Scientist: The surface this nanobody covers on glutathione S-transferase is mostly helical, with adjoining loops, and mixes hydrophobic and charged side chains.

The target is: MQGRDIISLYTFERNNPKHSQVFSGHSLPRHLARTYGLYGKDQREAALLDMVNDGVEDLRLKYIQLIYQNYESGKAAYVEALPGQLRPFENLLSKNHGGKAFIVGDHISFADYNLVELMRNHLVLAAGCLASCPLLAAYVERVSARPHLRTYLESAAHCDRPINGNGKQ

The starting binder is: QVQLVESGGGLVQAGGSLRLSCAASGFTVEGRYMAWYRQAPGKEREWVAAIVGDGDTTKYADSVKGRFTISRDNAKNTVYLQMNSLKPEDTAVYYCYVLLVRVYWGQGTQVTVSA

Colleague: All structures and binding effects here are predictions from modelled interfaces, not measurements. Each binder mutant is compared with the reference, the best design so far.

Scientist: What does G53N do? This CDR2 glycine grazes target C159 and D160.

Colleague: It is predicted to impair binding. No reliable pose emerges, so contacts cannot explain why.

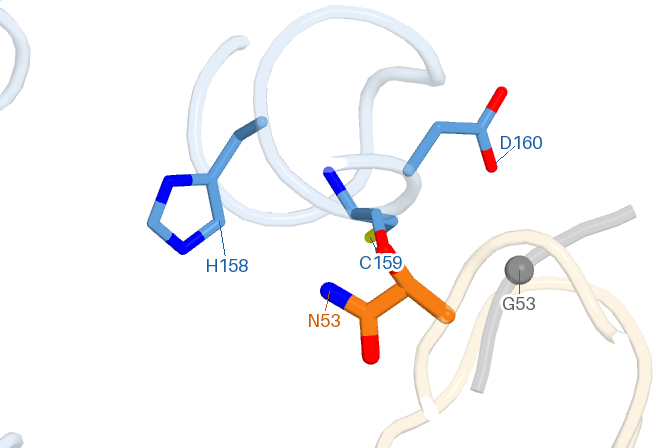
G53N beside target H158, C159 and D160, with the old residue gray, the new orange and the target blue. The close-ups each come from a single predicted structure, whose polar contacts are dashed; some don't hold up in repeat predictions, and the text doesn't count them.

Scientist: Next door, D54 hydrogen-bonds through its backbone to target D160, bringing two negative charges close. What about D54R?

Colleague: That mutant is far more likely to bind, by the model, and becomes the reference. R54 keeps the bond and packs against target A156 and D160. Replacing repulsion with attraction probably outweighs the hydrogen bonds lost at binder Y33 and Y37.

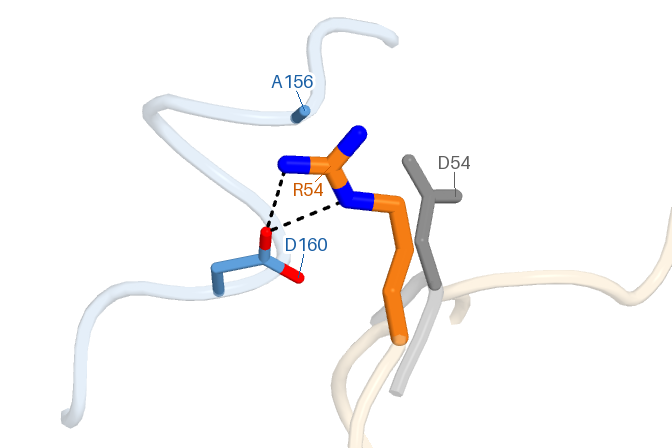
D54R with target A156 and D160.

Scientist: And K59R? This CDR2 lysine bonds to the backbone of target G167 and rests against Q169.

Colleague: By the model, it is less likely to bind. Arginine only packs against G167, suggesting that keeping the charge cannot replace lysine's fit.

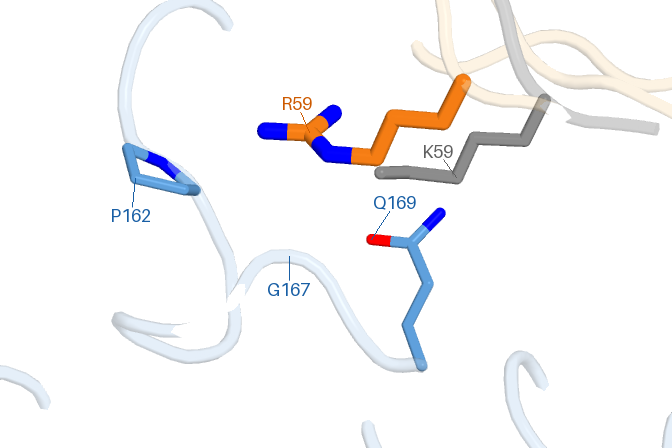
K59R with target P162, G167 and Q169.

Scientist: In CDR1, G31 just brushes target C159. How does G31V fare?

Colleague: It is predicted to improve binding and is carried forward. Valine lies against target A156 and C159, probably filling space that glycine leaves empty. Binder R32 also gains a hydrogen bond to the backbone of target E154.

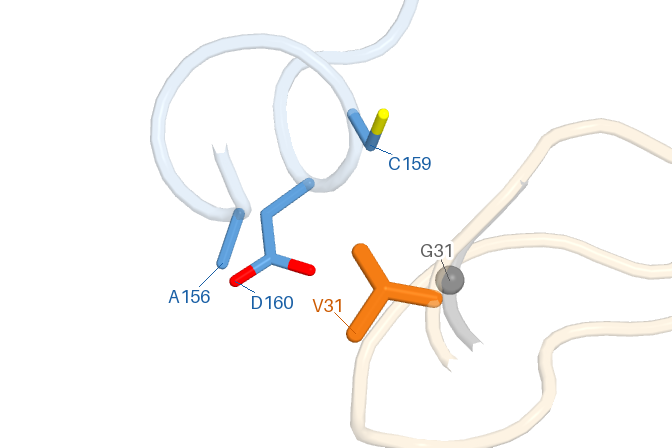
G31V with target A156, C159 and D160.

Scientist: What about L100V in CDR3, where the leucine's backbone bonds to target R120?

Colleague: Binding is predicted to be greatly impaired. That bond survives, but binder R32 loses its bond to target E154, and binder K59 its packing against target Q169. Branching nearer the backbone may reshape the loop, though local contacts don't show it.

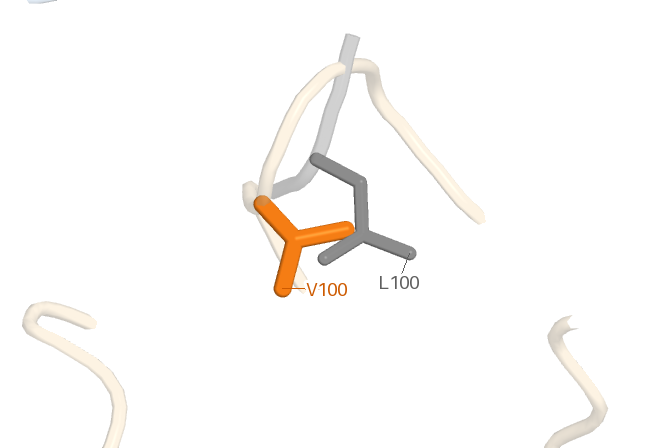
L100V on the binder.

Scientist: Y97, also in CDR3, bonds to the backbone of target L123 and leans on A127. What happens with Y97Q?

Colleague: The model makes it far less likely to bind. Its placement is uncertain, but glutamine may be too polar for this hydrophobic patch.

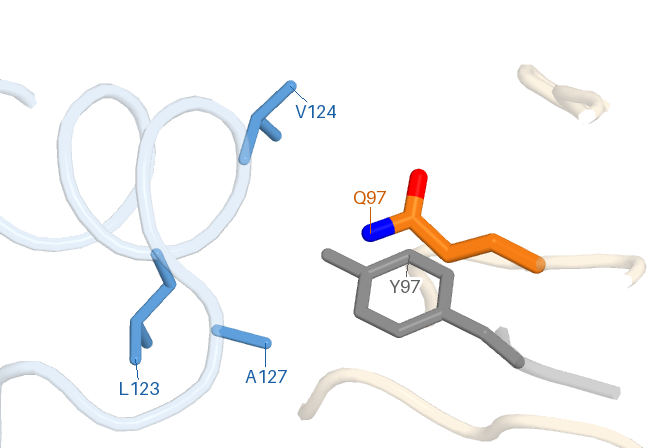
Y97Q with target L123, V124 and A127.

Scientist: Nearby, L99 nestles against target R120 and L123. And L99G?

Colleague: This is predicted to impair binding severely. The binder takes a different pose, with G99 skimming target M51. Losing the side chain probably removes an anchor and loosens CDR3.

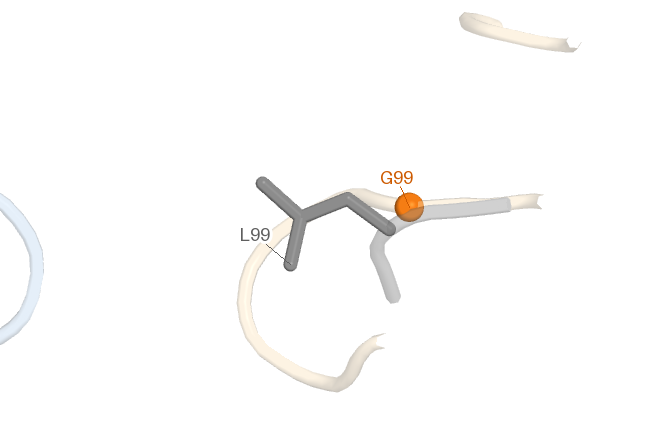
L99G, with the old binder laid onto the new pose.

Scientist: What does Y97K do, replacing the tyrosine against target L123 and A127?

Colleague: It leaves the nanobody much less likely to bind, by the model. There is no dependable pose, though a charge plausibly sits poorly among those nonpolar residues.

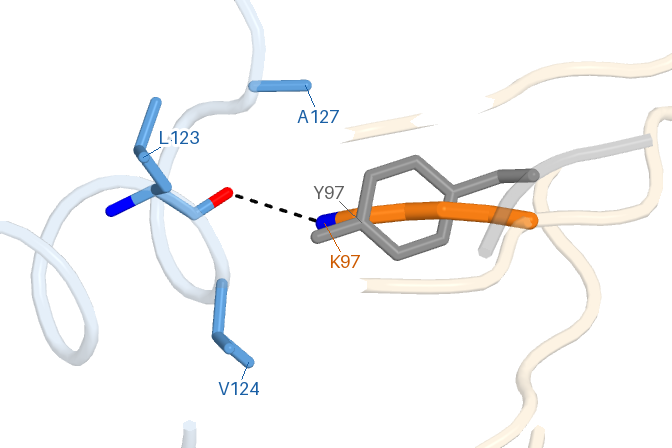
Y97K with target L123, V124 and A127.

Scientist: V101 in CDR3 sits among target E141, S144, A145 and R150. How about V101N?

Colleague: A large impairment of binding is predicted. Asparagine touches and hydrogen-bonds to E141 but loses the other packing, so one polar bond seems a poor trade for a snug fit.

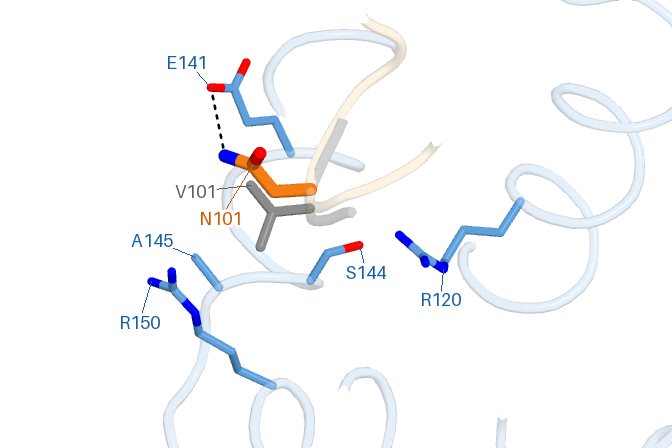
V101N with target R120, E141, S144, A145 and R150.

Scientist: And V52I, where the CDR2 valine rests on target C159?

Colleague: The mutant is far less likely to bind, by the model. Isoleucine meets target Q169 instead. Binder V31 and R32 lose contacts, and R54 loses a salt bridge it makes to target D160 in the reference. The extra branched bulk may displace these neighbours.

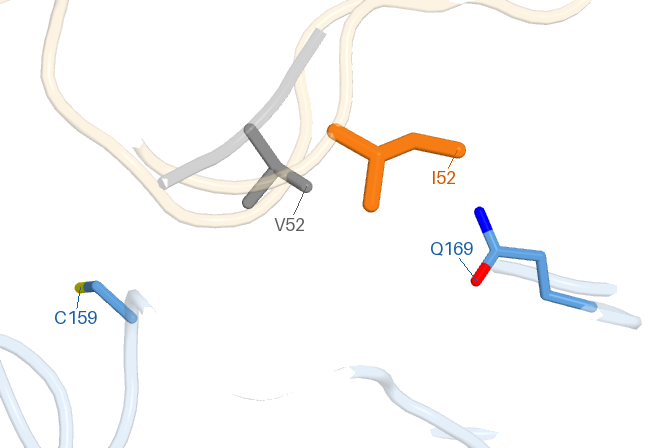
V52I with target C159 and Q169.

Scientist: What of Y97I, at the tyrosine that bonds to target L123 and covers A127?

Colleague: This one is predicted to improve binding, and it joins the reference. Isoleucine hardly reaches target A127, but binder Y37 gains a bond to that residue's backbone and binder V103 packs against it. Unlike glutamine or lysine, a compact hydrophobe may suit the patch while letting neighbours settle closer.

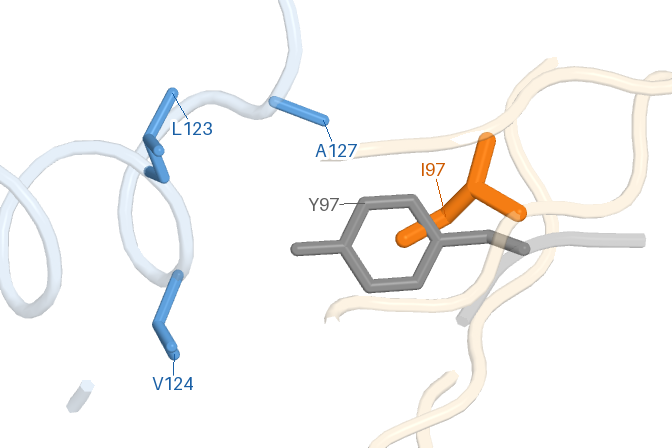
Y97I with target L123, V124 and A127.

Scientist: How does V101T compare, given valine's packing against target E141, S144, A145 and R150?

Colleague: It is about as likely to bind, by the model, so the reference keeps valine. Threonine retains all that packing except with E141. It resembles valine in shape, which probably explains why it is tolerated where asparagine is not.

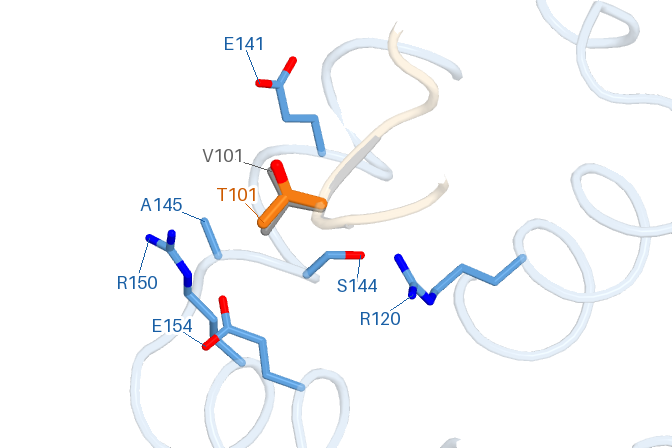
V101T with target residues including E141, S144, A145 and R150.

Scientist: And V52K, at the valine touching target C159?

Colleague: Predicted binding is essentially unchanged, and the reference stays. Lysine hydrogen-bonds to the backbones of target C159 and R161, perhaps compensating for the lost packing.

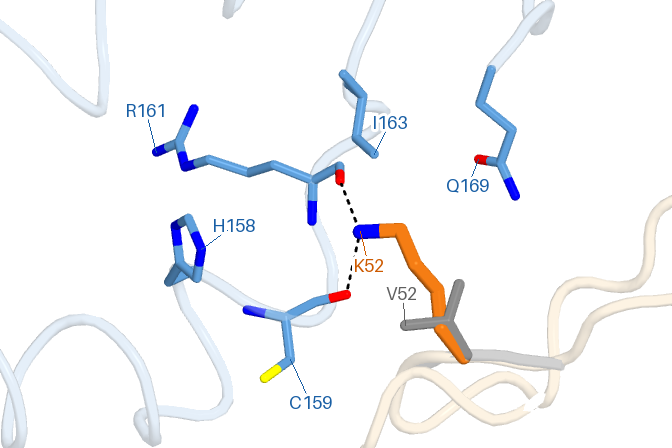
V52K with target residues including C159 and R161.

Scientist: Y33 in CDR1 lies against target V124 and bonds to its backbone. What does Y33K do?

Colleague: It is predicted to impair binding sharply. The pose shifts, lysine bonds to the backbones of target H158 and R161, and binder Y37 leaves target A127. The new bonds apparently cannot replace the ring's hold on V124.

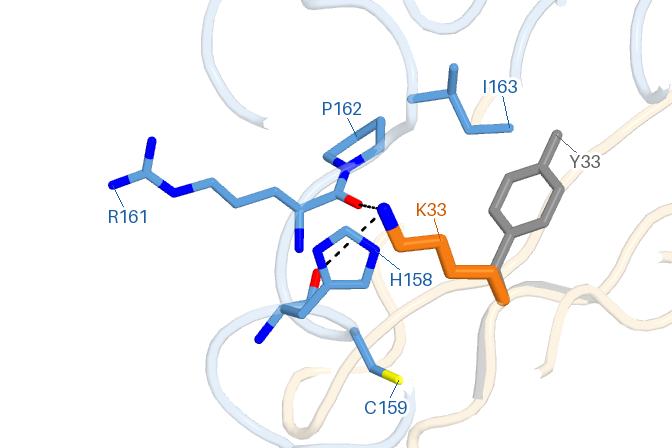
Y33K with target H158, C159 and R161, the old binder laid onto the new pose.

Scientist: What if V52S replaces the valine against target C159?

Colleague: Then the nanobody is much less likely to bind, by the model. Serine only grazes target D160, and a shifted pose costs binder Y33 and Y37 their packing against target V124 and A127. Serine probably offers neither valine's fit nor lysine's reach.

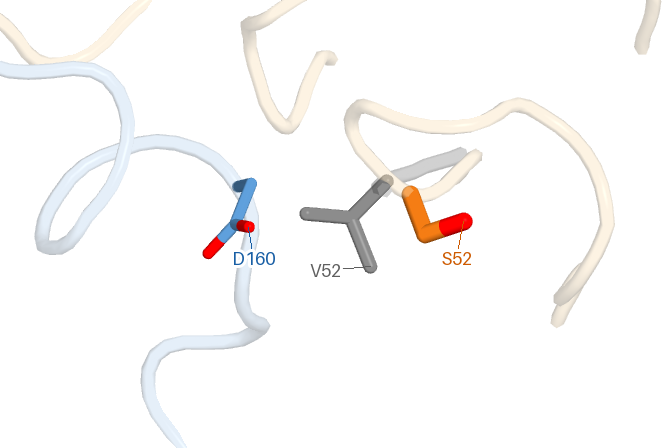
V52S with target D160, the old binder laid onto the new pose.

Scientist: R102 in CDR3 packs against target E141 and forms a salt bridge with it. And R102P?

Colleague: The prediction is heavily impaired binding, with no trustworthy pose. Proline cannot form that bridge and may also distort the loop.

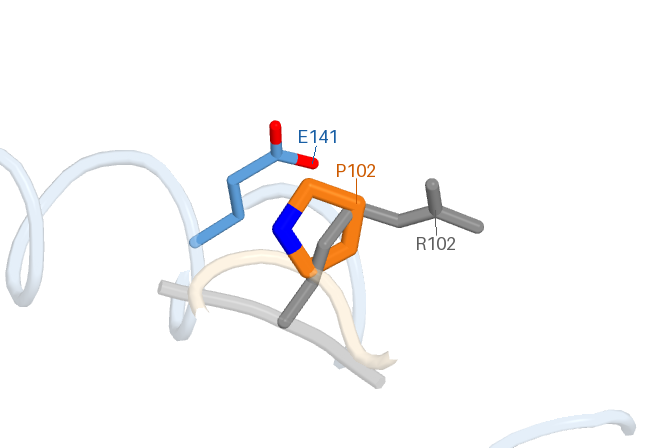
R102P with target E141, the mutant laid onto the earlier design's pose.

Scientist: How about Y33D, at the tyrosine on target V124?

Colleague: By the model, it is far less likely to bind. Aspartate merely brushes target Q169, while binder R32, V52 and R54 lose contacts. As with lysine, a charged side chain seems a poor substitute for the ring.

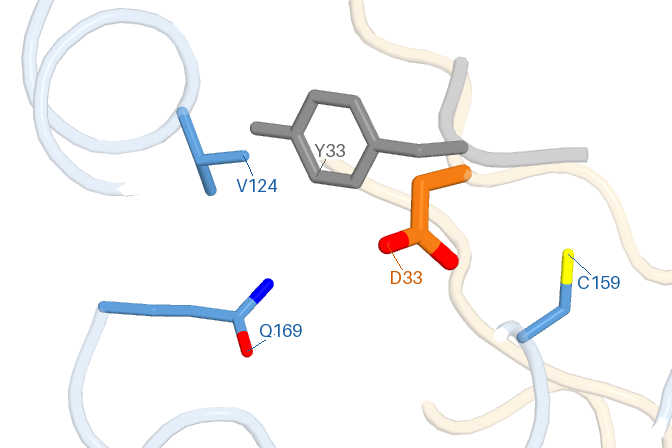
Y33D with target V124, C159 and Q169.

Scientist: And L99A, at the leucine against target R120 and L123?

Colleague: That mutation is predicted to impair binding greatly. The pose is unresolved, but together with glycine it suggests this position needs hydrophobic bulk.

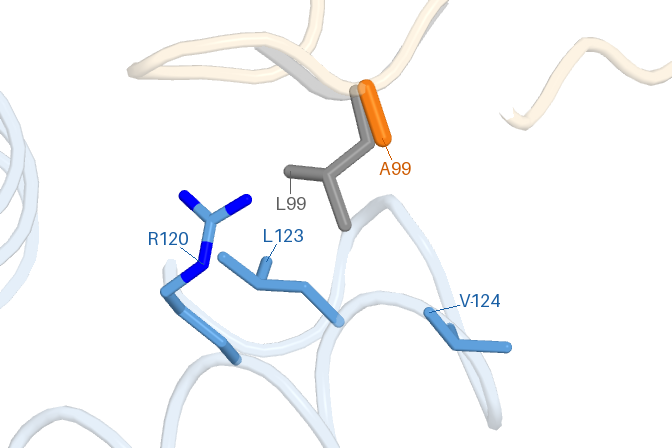
L99A with target R120, L123 and V124.

Scientist: Which design comes out best?

Colleague: The one carrying G31V+D54R+Y97I. By the model, it is far more likely to bind than the start, and its interface is confidently predicted.

Its sequence is: QVQLVESGGGLVQAGGSLRLSCAASGFTVEVRYMAWYRQAPGKEREWVAAIVGRGDTTKYADSVKGRFTISRDNAKNTVYLQMNSLKPEDTAVYYCIVLLVRVYWGQGTQVTVSA

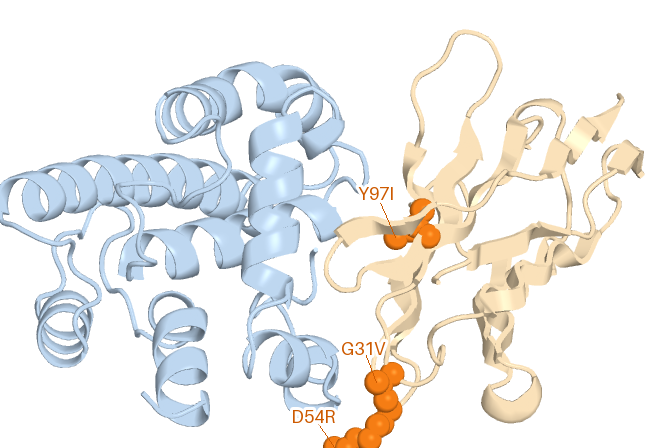
The final complex, with the target pale blue, the binder pale orange and the mutated side chains as orange spheres.

Scientist: So what does this target want from a binder?

Colleague: The predictions favor arginine at binder position 54, facing the target's acidic D160, and valine at 31, against target A156. Over the target's hydrophobic L123, V124 and A127, they favor binder Y33, L99 and I97, supported by Y37 and V103. Binder 101 suits a compact branched residue, valine or threonine, while R102 pairs with target E141. Binder 52 accepts valine or lysine, but not isoleucine or serine.

They argue against an acid at binder 54, glutamine or lysine at 97, a charge at 33, shrinking 99, asparagine at 53 or 101, and proline at 102. Even conservative swaps need care, since predicted binding is better with binder K59 and L100 than with arginine and valine in their places.